Engineer: The target is bacterial cysteine synthase: MPSWVVMSAGTGGTSATIGRYIRCQGYDTQLMVVDPQNSVFLDYWQSRDAGLRSPVGSKIEGIGRPRVEPSFIPDVVDEMLRVPDAASVATAHWLETQLGRKVGASTGTNMWGALQLAVRMREAGKTGSIVTLLCDSGERYLDTYYNAGWVQANIGDIAPWKTQIAGMLK

The starting nanobody, numbered sequentially along the chain, is: QVQLAESGGGLVQPGGSLRLSCSASGGYSDTYLNGWYRQAPGKQRELVASINEFIRGYTNYADSVKGRFTISRDNVEKRVYLEMNNLKPEDTAVYYCNALVVSGSYWGQGTQVTVSS

Folding the sequences together gives this model.
Amino acid sequence: MPSWVVMSAGTGGTSATIGRYIRCQGYDTQLMVVDPQNSVFLDYWQSRDAGLRSPVGSKIEGIGRPRVEPSFIPDVVDEMLRVPDAASVATAHWLETQLGRKVGASTGTNMWGALQLAVRMREAGKTGSIVTLLCDSGERYLDTYYNAGWVQANIGDIAPWKTQIAGMLK
Amino acid sequence: QVQLAESGGGLVQPGGSLRLSCSASGGYSDTYLNGWYRQAPGKQRELVASINEFIRGYTNYADSVKGRFTISRDNVEKRVYLEMNNLKPEDTAVYYCNALVVSGSYWGQGTQVTVSS
Repeated sequence: MPSWVVMSAGTGGTSATIGRYIRCQGYDTQLMVVDPQNSVFLDYWQSRDAGLRSPVGSKIEGIGRPRVEPSFIPDVVDEMLRVPDAASVATAHWLETQLGRKVGASTGTNMWGALQLAVRMREAGKTGSIVTLLCDSGERYLDTYYNAGWVQANIGDIAPWKTQIAGMLK
Repeated sequence: QVQLAESGGGLVQPGGSLRLSCSASGGYSDTYLNGWYRQAPGKQRELVASINEFIRGYTNYADSVKGRFTISRDNVEKRVYLEMNNLKPEDTAVYYCNALVVSGSYWGQGTQVTVSS
């Protein structure tokens, strides 16, 4: 069994199923759910306020919600991390250099969380594995997440986030 | 909007020390991490040091400054410091404070550090 499962949430149904399974089986595996900008899941996980709203939605396709979803179950989520959109895109770009193929930005969101946990484990002298999800082919996003002009206009400067990834890997 | 202000730059002789300070004000959600960057004339801006809030203050340093520079943060006053010891001429640059937060990356105006005999 892995030490960590890292994933994002759309409706919250998958994280609920995985988190319930881990707890039902008594595994030591921990569940991290990463949450993009303009999503209320992390805020709900912290406050338990089901009335939370965001005036805008996530720019990372397929994940995050501007309203609390009934299918998202905060009690089975061990840790959450807010991931800036620029970190997600920077990480997707880094993954392309590692995998030899483009991935979706939500995979970048997941992997950013996984990289943070990997550094935490290294600094603590802990061993173990981290499992995450590859969500989409990046070929759908050639005009968006893999277009420098679009990224600058809609996401912002990703260079500082790429610098942080490089630092974490050394 | 986050506003950053640097201080502590100046002229110092080789082997000397300086302490840079960066204060943050304005509205922003969570600070993800803070950094000091520098840019020498004709060169690209480079990371000098960063401190990560998620990994309990995990710090990262450029190889050229390891053992000489120390980054630290006062989370209550929202201040970030860079202690610079055993300064060398190649440390001469404009030093920029940076905050990486959920809404974006914010930069100060920079402070000049000059190491010259």

Analyst: Every structure and binding outcome here is computed rather than measured.

Engineer: Is V102→L/S105→A in the binder likely to hurt the interaction?

Analyst: No, it is predicted to help greatly, and this mutant becomes the running best. In CDR3, V102 lies against the target's Q37 and R82, and the longer leucine also reaches P84. Position 105 only grazes the target either way. Extra nonpolar contact may explain the gain, but neither mutation is isolated.

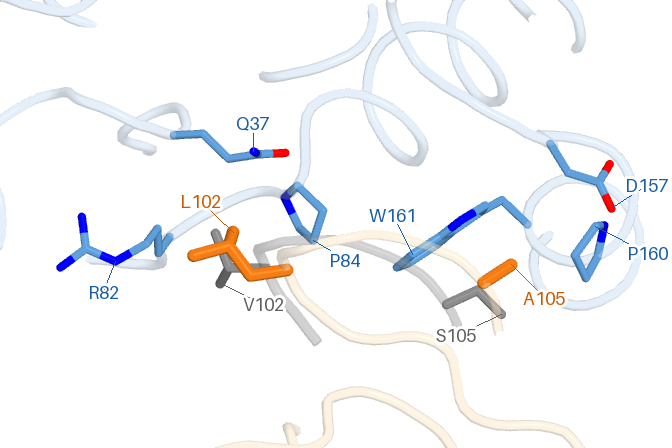
V102→L/S105→A, with old side chains gray, new ones orange, and target residues, including Q37, R82, P84 and P160, blue. Each close-up shows one of several predicted models, with close polar atoms joined by dashes; the description keeps to bonds found in a majority of the models.

Engineer: What happens to binding with L102→A?

Analyst: Predicted binding deteriorates sharply, with no reliable pose. Alanine is presumably too short to cover the target's Q37, R82 and P84 as leucine does.

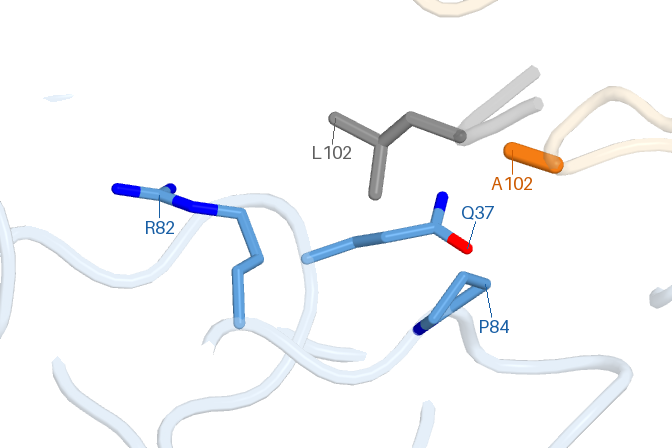
L102→A beside target Q37, R82 and P84.

Engineer: Is the interaction likely to be reinforced by L100→V?

Analyst: No, it is likely much undermined. This CDR3 leucine rests on the target's helical P160, W161 and Q164. The mutant has no dependable placement, perhaps because valine falls short of that surface.

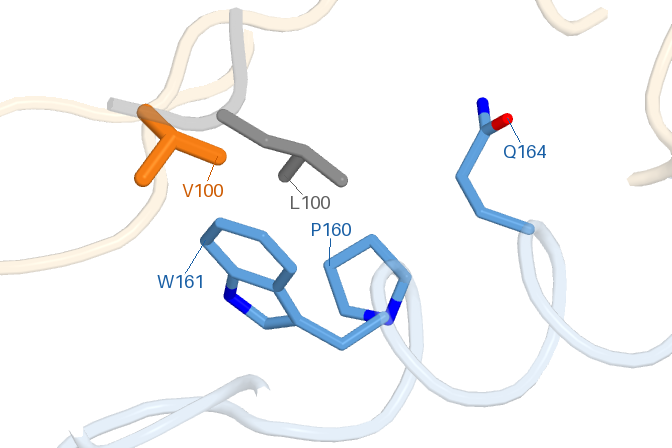
L100→V overlaid on the earlier pose, with target P160, W161 and Q164.

Engineer: Would V101→T make a stronger or weaker binder?

Analyst: Stronger in the prediction, so it joins the running best. Valine here in CDR3 skims the target's P84 and W161, and threonine only W161. Elsewhere, binder L33 gains contact with W161 and binder I55 with Q116, so the benefit may be indirect.

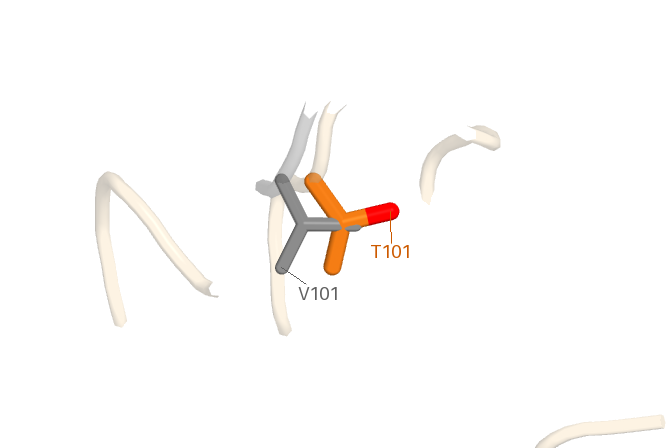
V101→T, with no target residue close enough to draw.

Engineer: Is F54→Y likely to hurt?

Analyst: Yes, severely, and no credible complex is predicted. In CDR2, F54 sits against the target's L81, P84, W112 and Q116. Tyrosine's added hydroxyl may not fit this largely nonpolar patch.

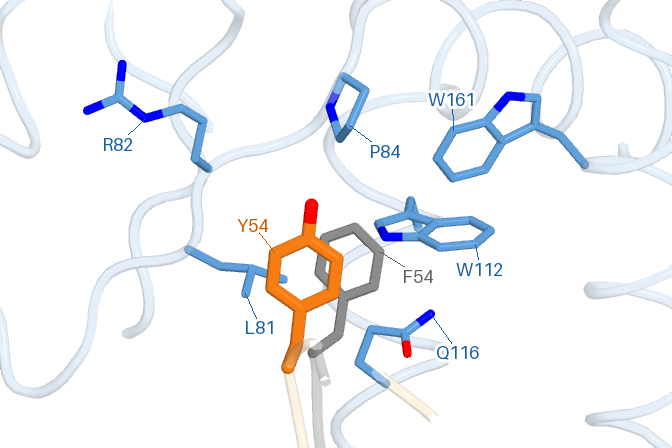
F54→Y overlaid on the earlier pose, with target L81, P84, W112 and Q116.

Engineer: What happens with Y32→V/N98→R?

Analyst: Binding probably deteriorates greatly, and the pose becomes uncertain. Y32 in CDR1 covers the target's P84, while N98 in CDR3 just brushes P160. Either losing the ring or adding a bulky charge could be responsible.

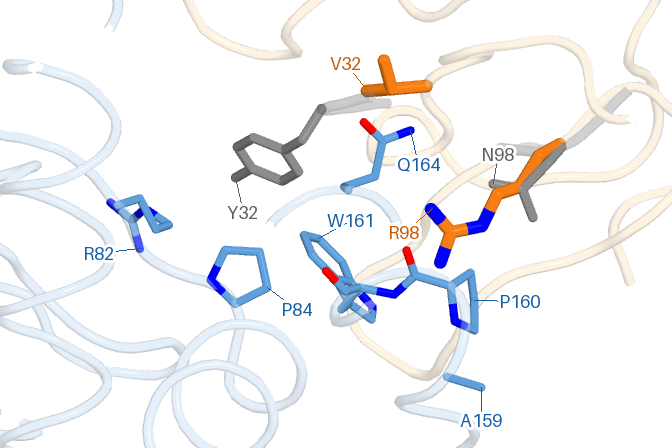
Y32→V/N98→R overlaid on the earlier pose, with target R82, P84, P160 and W161.

Engineer: Does L33→I reinforce the interaction?

Analyst: No, it is predicted to weaken it greatly, leaving no trustworthy pose. This CDR1 leucine nestles against the target's W112, W161 and Q164. Isoleucine is equally large but branches nearer the backbone, which suggests that shape matters here.

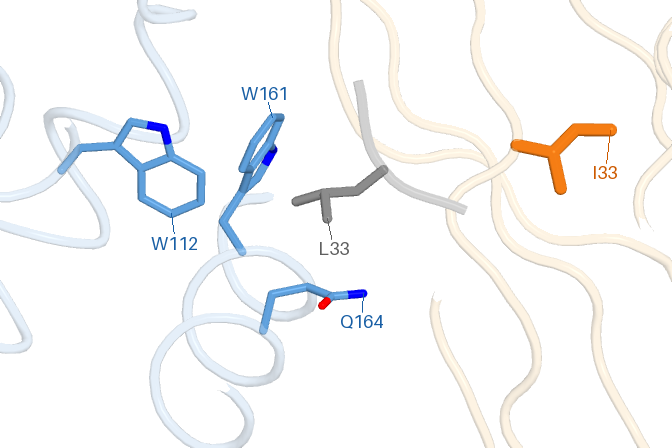
L33→I overlaid on the earlier pose, with target W112, W161 and Q164.

Engineer: Would you call L100→F stronger or weaker?

Analyst: Much weaker, as modelled, with no settled placement. The ring may be too bulky where leucine meets the target's P160 and W161. Together with valine's result, that suggests a narrow size preference.

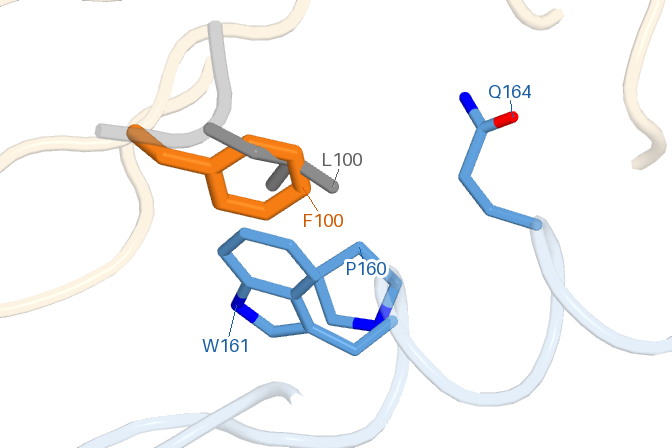
L100→F overlaid on the earlier pose, with target P160, W161 and Q164.

Engineer: Is I55→L/N98→H likely to do harm?

Analyst: Yes, a great deal, and the predicted pose is unreliable. I55 in CDR2 leans on the target's helical Q116 and R120, while N98 hardly reaches P160. Different branching at 55 or a ring at 98 might disturb the fit, but their effects cannot be separated.

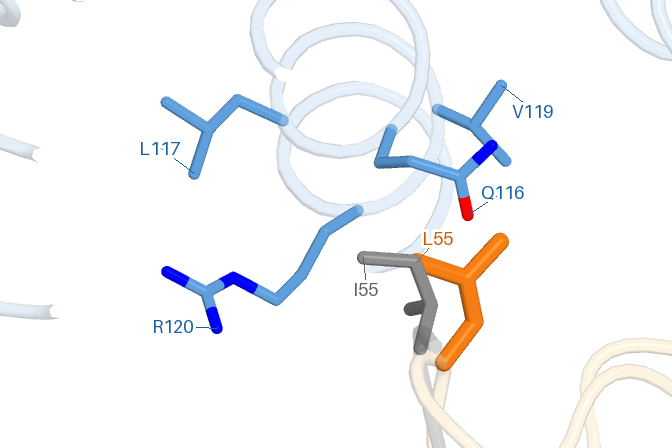
I55→L beside target Q116, V119 and R120.

Engineer: How does binding respond to N52→D/L102→D?

Analyst: It probably falls steeply, with no convincing pose. N52 in CDR2 hydrogen-bonds to the target's Q116. L102 contacts Q37 and P84, and its backbone hydrogen-bonds to Q37. Aspartate removes a side-chain hydrogen-bond donor at 52 and nonpolar surface at 102, and either could be costly.

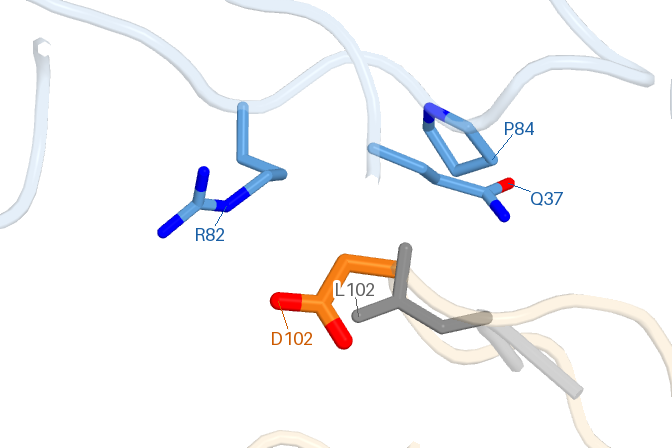
L102→D beside target Q37, R82 and P84.

Engineer: Is the interaction likely to be reinforced by F54→L?

Analyst: Yes, likely reinforced, and this mutant is the new running best. Leucine gives up the target's P84 but keeps L81, W112 and Q116. Binder Y32 gains a hydrogen bond to the backbone of target R82, although binder Y37 loses contact with T163. The smaller side chain may let the neighbouring loop settle better.

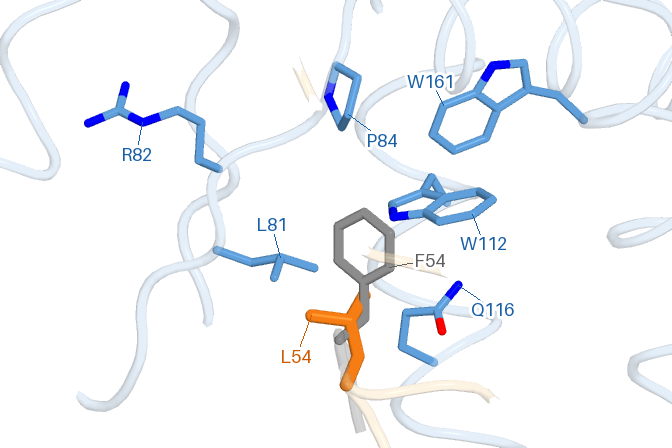
F54→L among target L81, R82, P84, W112 and Q116.

Engineer: Would Y58→R be stronger or weaker?

Analyst: Far weaker, by prediction. In CDR2, Y58 lies on the target's V119 and E123 and hydrogen-bonds to R122. Arginine forms a salt bridge with E123, but loses V119 and puts positive charge near R122. Binder N60 also loses its hydrogen bond to the backbone of target G167. Those costs apparently outweigh the salt bridge.

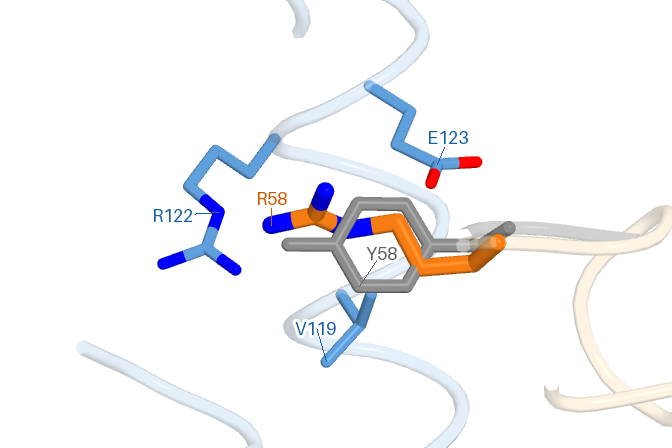
Y58→R beside target V119, R122 and E123.

Engineer: Would Y32→L/I55→Y hurt the interaction?

Analyst: Yes, it likely hurts. Leucine at 32 keeps the target's P84 and adds W161, but loses R82, including the hydrogen bond. Tyrosine at 55 keeps R120 and trades V119 for Q116. Binder L54 also leaves W112, and binder L102 leaves Q37. The lost hydrogen bond may contribute, though neither mutation can be singled out.

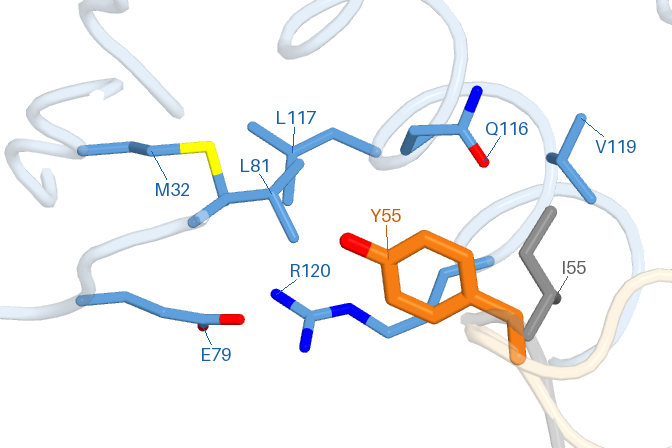
I55→Y beside target L81, Q116, V119 and R120.

Engineer: What happens to binding with L100→W?

Analyst: It is predicted to drop heavily, and no firm pose emerges. Tryptophan probably crowds the target's P160, W161 and Q164, where leucine outperforms both smaller and larger replacements.

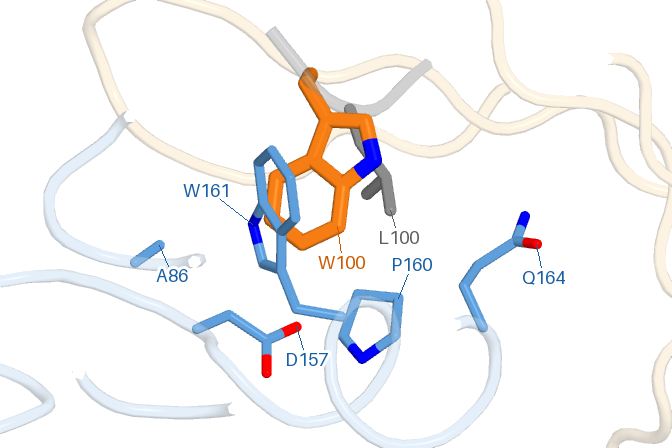
L100→W overlaid on the earlier pose, with target P160, W161 and Q164.

Engineer: Does L54→Q/T101→M reinforce the interaction?

Analyst: No, it is likely left about as is, so the running best stays. Glutamine exchanges leucine's packing against the target's L81, W112 and Q116 for a hydrogen bond to W112, which may compensate. Methionine, like threonine, only grazes W161, and binder L102 loses contact with R82.

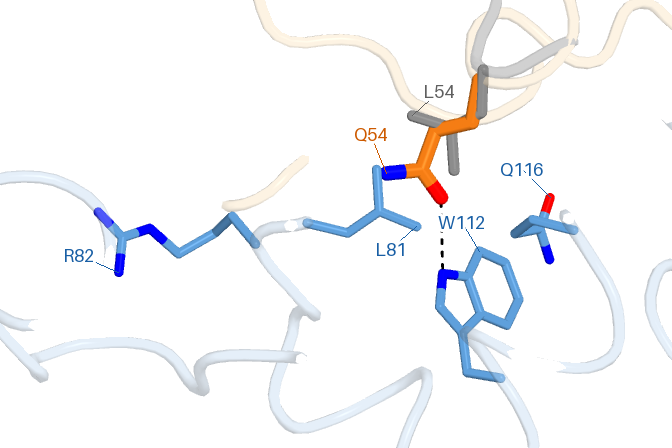
L54→Q beside target L81, R82, W112 and Q116.

Engineer: Would L54→E/I55→Q give a stronger or weaker binder?

Analyst: Much weaker in the prediction, with no believable pose. L54 covers the target's L81, W112 and Q116, and I55 covers V119 and R120. Burying a charge at 54, losing nonpolar contact at 55, or both could explain it.

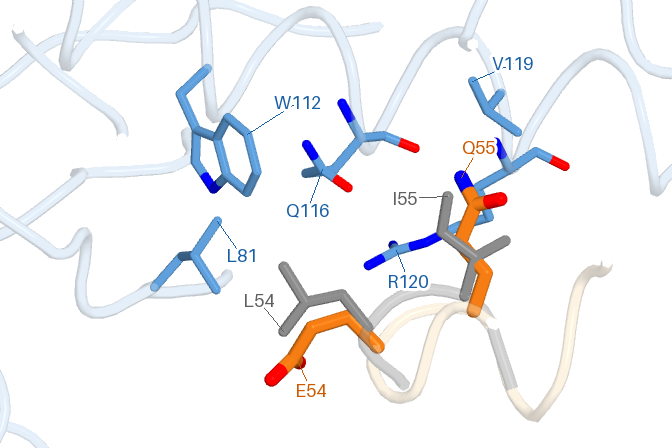
L54→E/I55→Q overlaid on the earlier pose, with target L81, W112, Q116, V119 and R120.

Engineer: Which design is best overall?

Analyst: The one carrying F54→L/V101→T/V102→L/S105→A, which has a confidently modelled interface and is predicted to bind far better than the start: QVQLAESGGGLVQPGGSLRLSCSASGGYSDTYLNGWYRQAPGKQRELVASINELIRGYTNYADSVKGRFTISRDNVEKRVYLEMNNLKPEDTAVYYCNALTLSGAYWGQGTQVTVSS

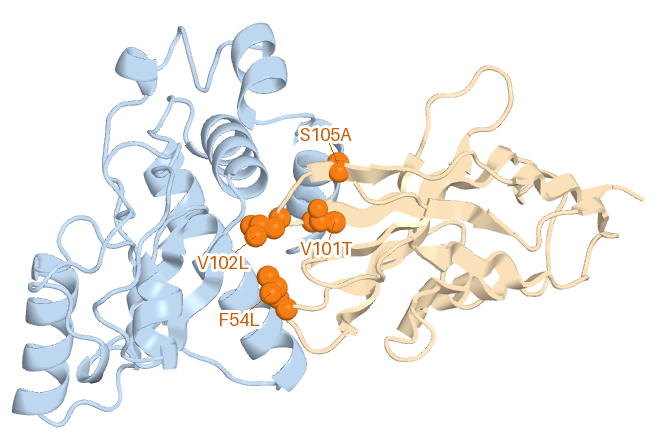
The final complex, with the target pale blue, the binder pale orange, and side chains differing from the start as orange spheres.

Engineer: What does this target want from a binder?

Analyst: The predictions favor medium-sized nonpolar side chains that fit closely. That means leucine at binder 33 against the target's W112 and W161, at 54 against L81 and W112, at 100 against P160 and W161, and at 102 against Q37, R82 and P84. Threonine is preferred to valine at the peripheral 101, and Y58 suits the target's V119, R122 and E123.

Binder Y32, N52 and I55 look worth keeping, though they change only in paired mutations. The modelled interface also includes hydrogen bonds from binder S50 to target Q164 and from binder N60 to the backbone of G167.

The predictions argue against isoleucine at 33, tyrosine at 54, arginine at 58, valine or aromatic rings at 100, and alanine at 102. Acidic residues at 52, 54 and 102 are suspect too, on the weaker evidence of paired mutations.